Researcher: The target is a peptidase S24/S26A/S26B/S26C domain-containing protein from Sphingobacterium, possibly just one domain of it: MLKLTTTPSKSNVKAKCHYFEAQGNSMNNGKIYNAITDGMVLQCSEVPKDEWSAKIPELIAFSCVFMMYDGDIILKSVYYVSQDCKTITLRSLNSNKKEYPDFEIELANVRTVYIVDKRVI

The starting design is a 90-residue minibinder: GPWKTADEMRAAIERAIRDLERARDERRGSSDYLLFEGLIAKAKATKEAFEVRVKRDPKLLATARAAVAGMFRYLNRELAPFGIRLKETQ

Backbone model:
């Protein structure tokens, strides 16, 4: 048997797992069971682009990673999806709305969508 | 999902929350208590987003229905190791 890859990576070997490191406190709601703290590693799975219109509305209240064409990587929860599925309102789990307000993105500007499956300790 | 109305969806979410709270309370003193706290928080967040969606567009429920379906799929996947399945209808 050849040596298996065991490192966290963005590539799929046998499971579609991608890993991201969280930065900042926008997803830190102070609750031990789901807070995402600065530096925490997240195991994520990609939503195939041909499934976005069916799947993204199902992700309301889930934490997701959005890789933008402009190079930004956004970690937020999905709060609202427009009826035509062209815009998404993103919400930080941290309740400080002055520091972490809700905002909209256009799916046309998104390269890749990931679901956060779990926090890796 | 199986729901035709916002009231049916709301009832399904609220029943799921009650069932999760009961299962959590049976597990006081175990590490599973915190897992169930997380599941309850997910269901409550879904309910909040559901009510916002229904209020904004009460005649177009497709995305609200999708959100509730996603909630049940996620919860039942997480609950399978405990032999628990939340029913989408009564």
């Amino acid at each position: 048997m050849l040596k298996l890859t065991t490192t966290p990576s963005k590539s799929n070997v046998k499971a579609k797992c991608h890993y991201f490191e969280a930065q900042g406190n926008s997803m830190n709601n102070g609750k031990i069971y789901n807070a995402i703290t600065d530096g925490m590693v997240l195991q994520c799975s990609e939503v195939p682009k041909d499934e976005w219109s069916a799947k993204i509305p199902e992700l309301i209240a889930f934490s997701c990673v959005f890789m933008m064409y402009d190079g930004d990587i956004i970690l937020k929860s999905v709060y609202y999806v427009s009826q035509d599925c062209k815009t998404i309102t993103l919400r930080s789990l941290n309740s400080n709305k002055k520091e972490y307000p809700d905002f909209e993105i256009e799916l046309a500007n998104v390269r890749t969508v990931y679901i956060v499956d779990k926090r890796v300790i | 999902g199986p729901w035709k109305t916002a009231d049916e969806m709301r009832a399904a979410i609220e029943r799921a929350i009650r069932d999760l709270e009961r299962a959590r309370d049976e597990r006081r003193g175990s590490s599973d208590y915190l897992l169930f706290e997380g599941l309850i928080a997910k269901a409550k967040a879904t309910k909040e987003a559901f009510e916002v969606r229904v209020k904004r567009d009460p005649k177009l429920l497709a995305t609200a229905r999708a959100a509730v379906a996603g909630m049940f799929r996620y919860l039942n996947r997480e609950l399978a190791p405990f032999g628990i399945r939340l029913k989408e209808t009564q």

Where does it sit?

Modeller: Its second helix runs past the target's loop residues I32 and Y33 and strand residues A61, F62, Y79, Y80 and R91. The following loop reaches the target's Q83, and the third helix lies against P57, E58, I60 and F62. All structures and outcomes here are computed, with binding judged by a predicted score for the interface and never measured at the bench. Each variant is compared with the parent sequence, meaning the best design so far.

Researcher: What does E48→Q do in the binder's second helix?

Modeller: It is predicted to weaken binding greatly. E48 forms a salt bridge with the target's R91, and with glutamine the binder has no reliable placement. Glutamine is similar in size but neutral, so the charge probably matters.

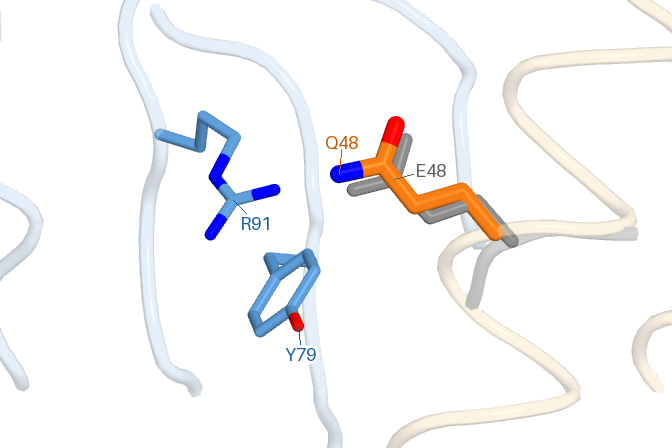
E48→Q near the target's Y79 and R91, with the old side chain gray, the new one orange and target residues blue. Only one of the repeated predictions is pictured each time, with dashes for its possible hydrogen bonds; only those that persist from model to model count as bonds in the text.

Researcher: And D57→E, in the loop after that helix?

Modeller: Predicted affinity is higher, and this becomes the parent sequence. D57 has no consistent contact, while the longer glutamate grazes the target's Y80 and Q83. The binder's R53 gains a hydrogen bond to the target's V81 backbone, though L60 loses its packing on Q83, and T63 on P57. The benefit may come indirectly, through R53.

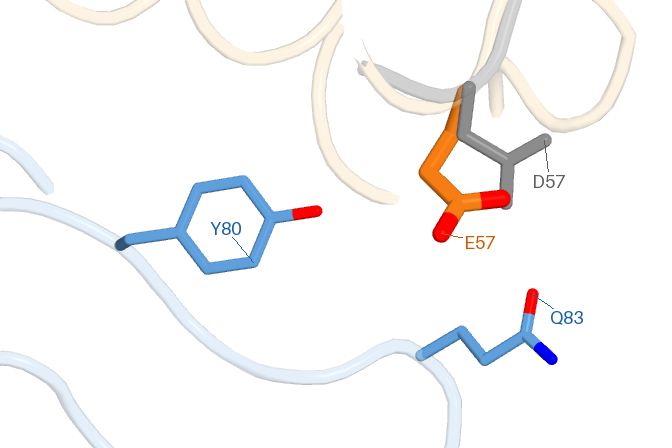
D57→E with the target's Y80 and Q83.

Researcher: How does A66→G fare in the third helix?

Modeller: It is far inferior by the score. Alanine's methyl group rests on the target's P57, whereas glycine only skims P57 and E58. The binder's L60 returns to Q83, but losing the methyl probably costs both a close fit and helix stability.

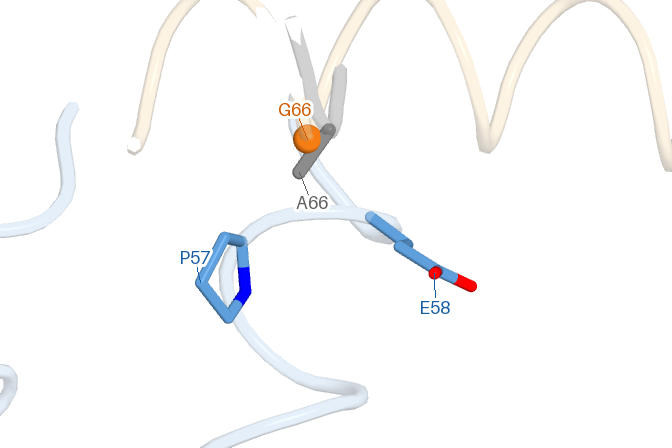
A66→G with the target's P57 and E58.

Researcher: What about T63→S, a turn earlier?

Modeller: That substitution is expected to reduce affinity. Threonine lightly touches the target's P57, I60 and V81, and serine no longer reaches I60. Elsewhere, the binder's L35 replaces A41 against Y33, and R53 and L60 settle on Q83. These shifts give no clear cause, but less nonpolar surface may suit this patch poorly.

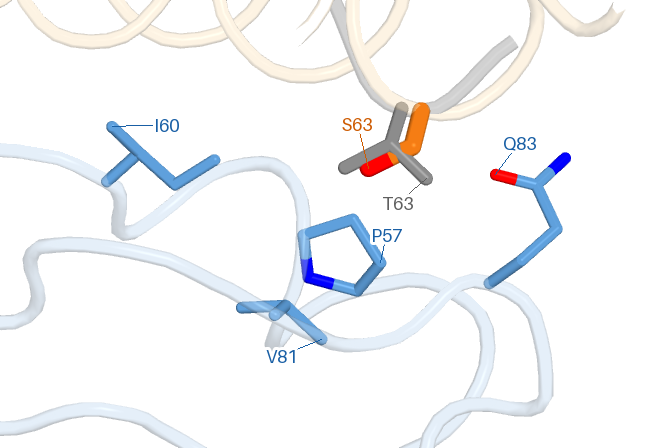
T63→S with the target's P57, I60, V81 and Q83.

Researcher: What happens with L60→A in the loop?

Modeller: Predicted affinity is much higher, so it is carried forward. Leucine only brushes the target's Q83, while alanine packs against it. The smaller side chain may let the loop come closer, although that is a modest change for so large an effect.

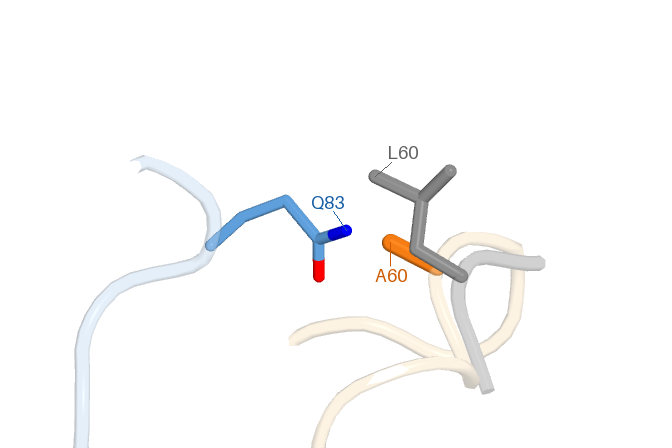
L60→A with the target's Q83.

Researcher: And E37→Q + T63→I, in the second and third helices?

Modeller: Together they are predicted to strengthen binding considerably, and both enter the parent sequence. E37 has no lasting contact at this stage, while Q37 lies against the target's Y33. I63 turns threonine's glancing contacts with P57, V81 and Q83 into packing. Replacing a hydroxyl with hydrocarbon plausibly suits proline and valine, but neither substitution is tested alone, so the credit cannot be divided.

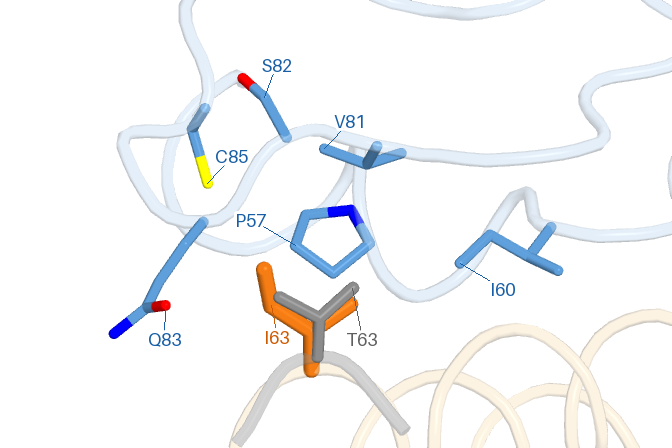
T63→I with the target's P57, I60, V81, S82, Q83 and C85.

Researcher: What does R53→I do, late in the second helix?

Modeller: The variant is inferior by the score. Isoleucine keeps arginine's packing on the target's Y80 but cannot hydrogen-bond to the V81 backbone, and the binder's I63 slips off Q83. Covering the aromatic ring seems to be only part of this position's job.

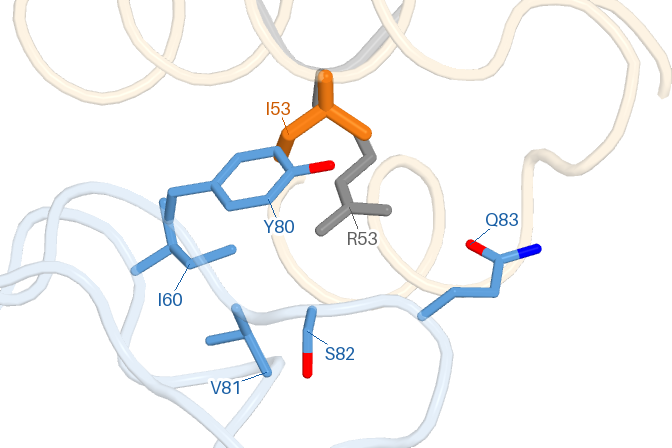
R53→I with the target's I60, Y80, V81, S82 and Q83.

Researcher: How about E57→H + G70→A, in the loop and third helix?

Modeller: The pair is expected to reduce affinity sharply. In the parent sequence, E57 grazes the target's Y80 and Q83, and G70 grazes E58 and F62. The variant has no dependable pose, so the contacts cannot show which substitution is responsible.

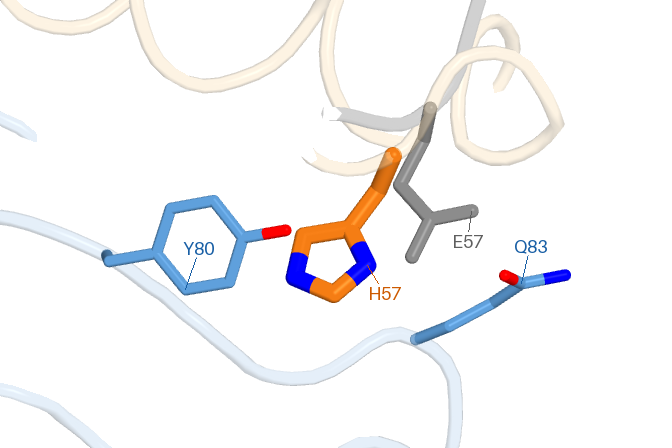
E57→H near the target's Y80 and Q83, with the variant laid onto the earlier design's pose.

Researcher: And T46→H + V52→F, both in the second helix?

Modeller: Predicted affinity is about the same, and the parent sequence stays. T46 just reaches the target's A61, while histidine packs on A61 and F62 and hydrogen-bonds to the I60 backbone. F52 lies on Y79 and Y80, as valine does. The binder's A49 gains packing on Y79 and E57 a hydrogen bond to Y80, but A66 leaves P57. The larger side chains fit without a net benefit.

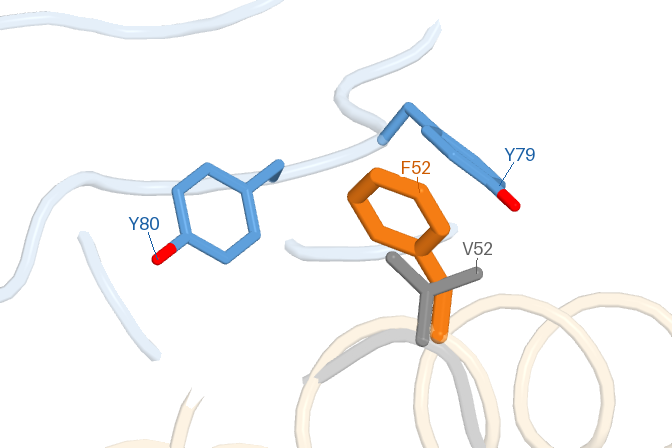
V52→F with the target's Y79 and Y80.

Researcher: What comes of A49→G in the same helix?

Modeller: It is predicted to weaken binding substantially. Alanine makes only faint contact with the target's I60 and Y79, and glycine has no persistent contact. The binder's E48 and V52 also lose their packing on Y79, suggesting that alanine steadies the helix that presents them.

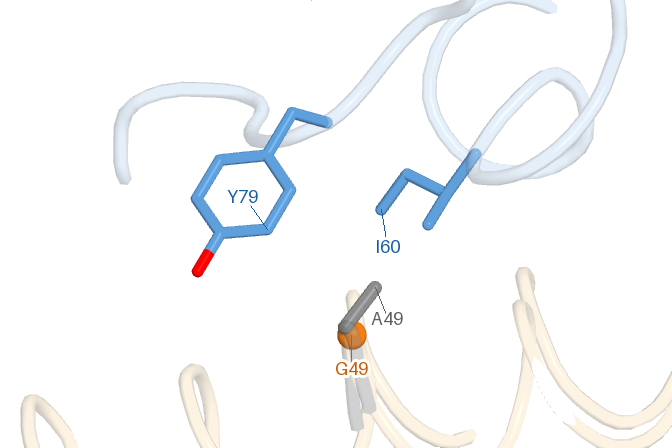
A49→G with the target's I60 and Y79.

Researcher: How does R53→Q compare?

Modeller: It is level by the score and is not adopted. Glutamine keeps both the packing on the target's Y80 and the hydrogen bond to the V81 backbone, and also lies against I60. Its amide can donate a hydrogen bond, as arginine can, so a positive charge appears unnecessary here.

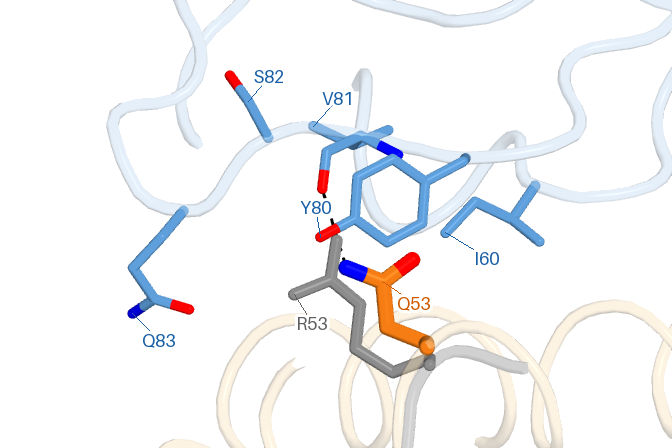
R53→Q with the target's I60, Y80, V81, S82 and Q83.

Researcher: What about A67→Y in the third helix?

Modeller: Predicted affinity is lower. Alanine rests on the target's I60, while tyrosine also reaches P57 and V81 and hydrogen-bonds to the V81 backbone. The binder's A49 gains packing on I60 and R53 a hydrogen bond to Y80, but I63 comes off P57. The ring may crowd a patch that I63 already fills well.

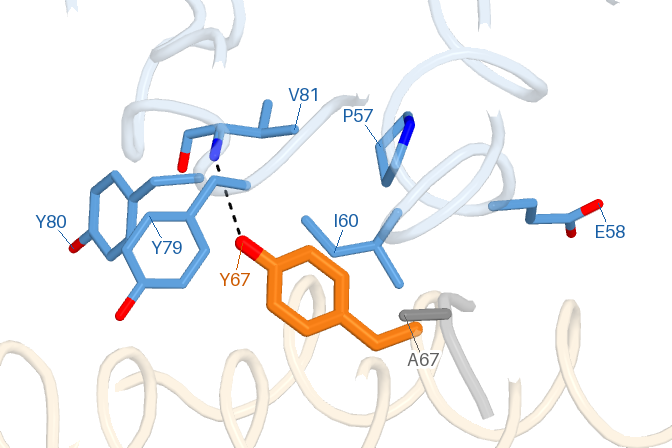
A67→Y with the target's P57, E58, I60, Y79, Y80 and V81.

Researcher: And R53→L + E57→M?

Modeller: This variant is far inferior by the score. Both new side chains pack on the target's Y80, and methionine on Q83 too, but the hydrogen bond to V81 is gone. The binder's A41, V52 and I63 also lose their packing on Y33, Y79 and P57, respectively. The missing bond echoes the isoleucine variant, though either substitution could contribute.

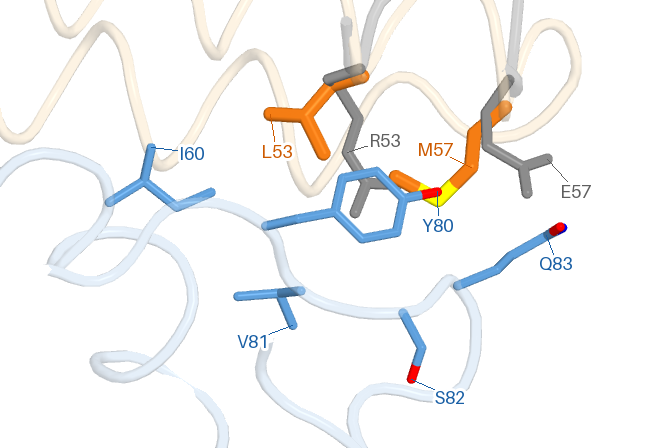
R53→L + E57→M with the target's I60, Y80, V81, S82 and Q83.

Researcher: What does R53→E do?

Modeller: It is expected to reduce affinity greatly. Glutamate hydrogen-bonds to the target's Q83 but gives up Y80 and the V81 backbone. The binder's E57 now packs on Q83, while V52 loses both Y79 and Y80. A carboxylate cannot donate a hydrogen bond to a backbone carbonyl, which may be why it turns elsewhere.

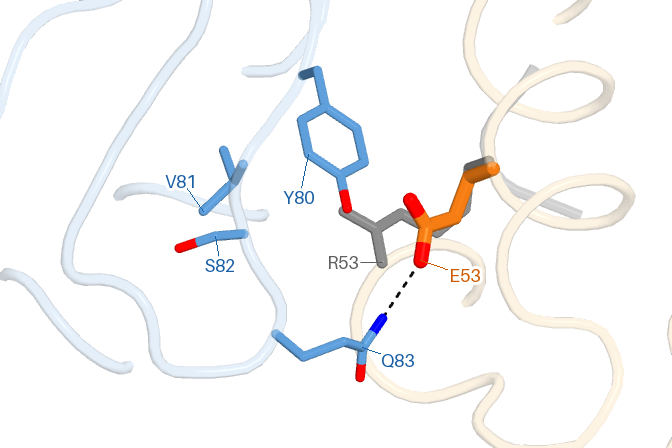
R53→E with the target's Y80, V81, S82 and Q83.

Researcher: How does L34→I fare, early in the second helix?

Modeller: Predicted affinity is essentially unchanged, so leucine stays. Both residues pack on the target's I32, and isoleucine adds Y33. This nonpolar patch seems to accept either shape.

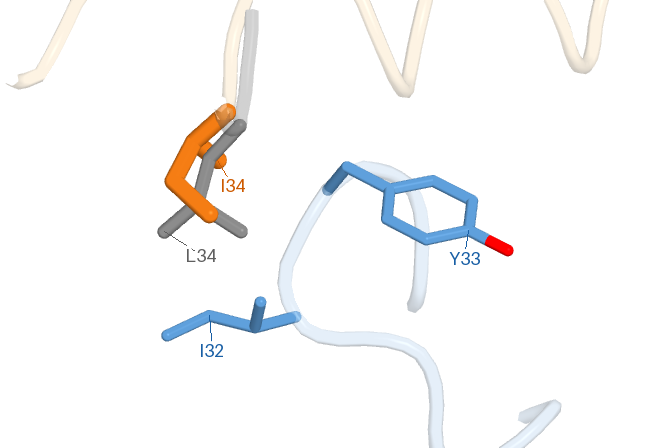
L34→I with the target's I32 and Y33.

Researcher: And G70→Y in the third helix?

Modeller: It roughly ties by the score and is not kept. Glycine skims the target's E58 and F62, whereas tyrosine packs on K55, E58, L59 and F62 and hydrogen-bonds to K55. The binder's A66 loses P57, perhaps offsetting those gains. Since tyrosine fits, bulk at 70 is an unlikely explanation for the E57→H + G70→A result.

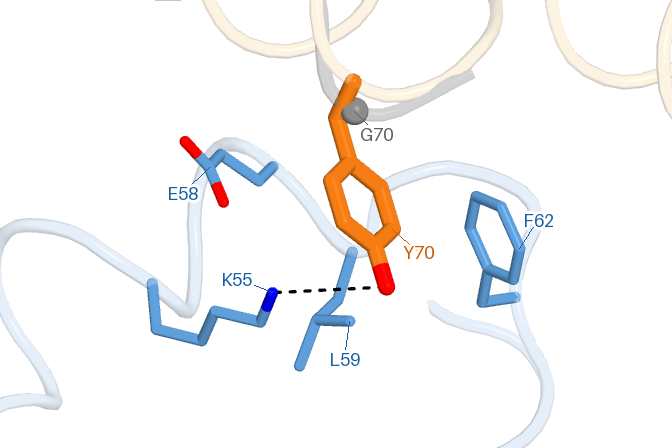
G70→Y with the target's K55, E58, L59 and F62.

Researcher: What happens with E48→P?

Modeller: Predicted affinity is much lower. E48 lies on the target's Y79 as well as pairing with R91, and the proline variant finds no convincing pose. Like glutamine, proline removes the charge, and it probably distorts the helix too.

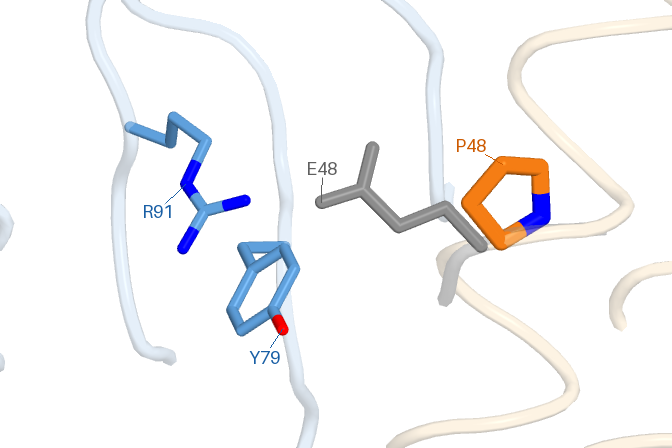
E48→P with the target's Y79 and R91.

Researcher: What about A66→E?

Modeller: It is predicted to weaken binding severely. Alanine sits on the target's P57, and with glutamate no trustworthy complex emerges. The longer, charged side chain may crowd P57 or be repelled by nearby E58. Taken with the glycine result, this suggests a spot suited to a small nonpolar group.

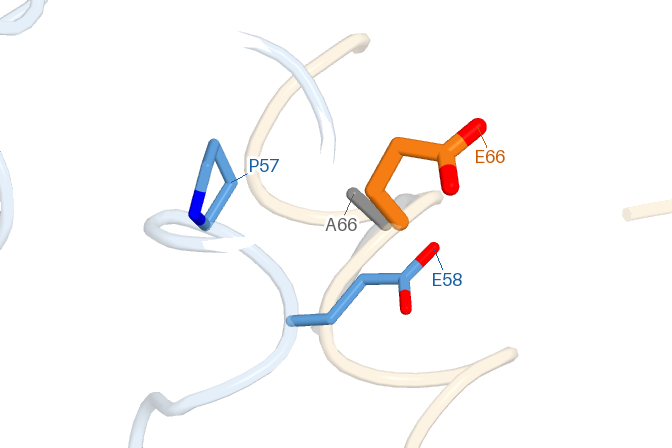
A66→E near the target's P57 and E58, with the variant laid onto the earlier design's pose.

Researcher: And K42→I in the second helix?

Modeller: That is far inferior by the score. Lysine packs on the target's A61 and F62, while isoleucine holds no stable contact. A long, flexible chain may reach a surface that a short, branched one cannot, though charge could also matter.

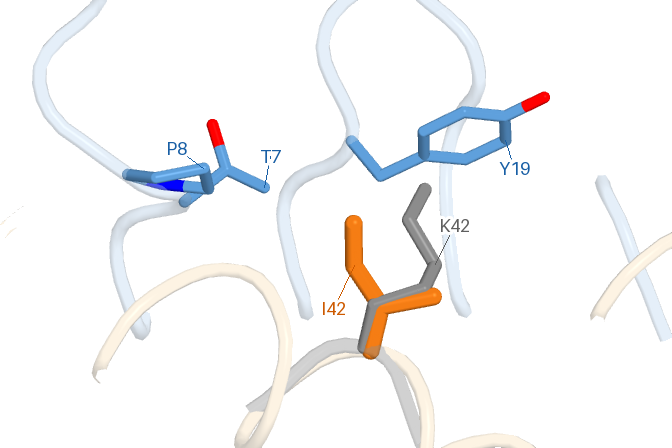
K42→I with the target's T7, P8 and Y19, the old binder laid onto the new pose.

Researcher: Which design is best overall?

Modeller: The one carrying E37→Q + D57→E + L60→A + T63→I. Its predicted affinity is far higher than the starting design's, and its interface is modelled with confidence. Its sequence is: GPWKTADEMRAAIERAIRDLERARDERRGSSDYLLFQGLIAKAKATKEAFEVRVKREPKALAIARAAVAGMFRYLNRELAPFGIRLKETQ

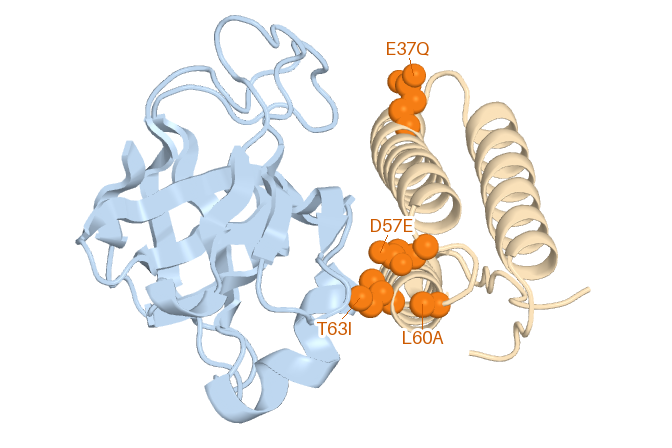
The whole final complex, with the target pale blue, the binder pale orange and the side chains that differ from the start as orange spheres.

Researcher: So what does this target want from a binder?

Modeller: On the binder's second helix, the predictions favor glutamate at 48 to pair with the target's R91, lysine at 42 against A61 and F62, and arginine or glutamine at 53 to cover Y80 and hydrogen-bond to the V81 backbone. Alanine at 49 seems to help keep the binder's E48 and V52 on Y79. Leucine and isoleucine serve equally at 34, against the target's I32.

In the loop, they favor glutamate over aspartate at 57 and alanine over leucine at 60. On the third helix, they favor alanine at 66 and 67, against the target's P57 and I60. Isoleucine at 63, on P57 and V81, is favored together with glutamine at 37, on Y33. The binder's A41, R56, R73 and Y74 also meet the target, at Y33, Y80, E58 and F62 respectively, but are never varied.

The predictions argue against losing the charge at 48, glycine at 49 or 66, glutamate at 53 or 66, isoleucine at 42 or 53, serine at 63 and tyrosine at 67. Larger side chains at 46 and 52 together, or at 70, add contacts with no predicted gain, so a new contact is worth weighing against the ones it displaces.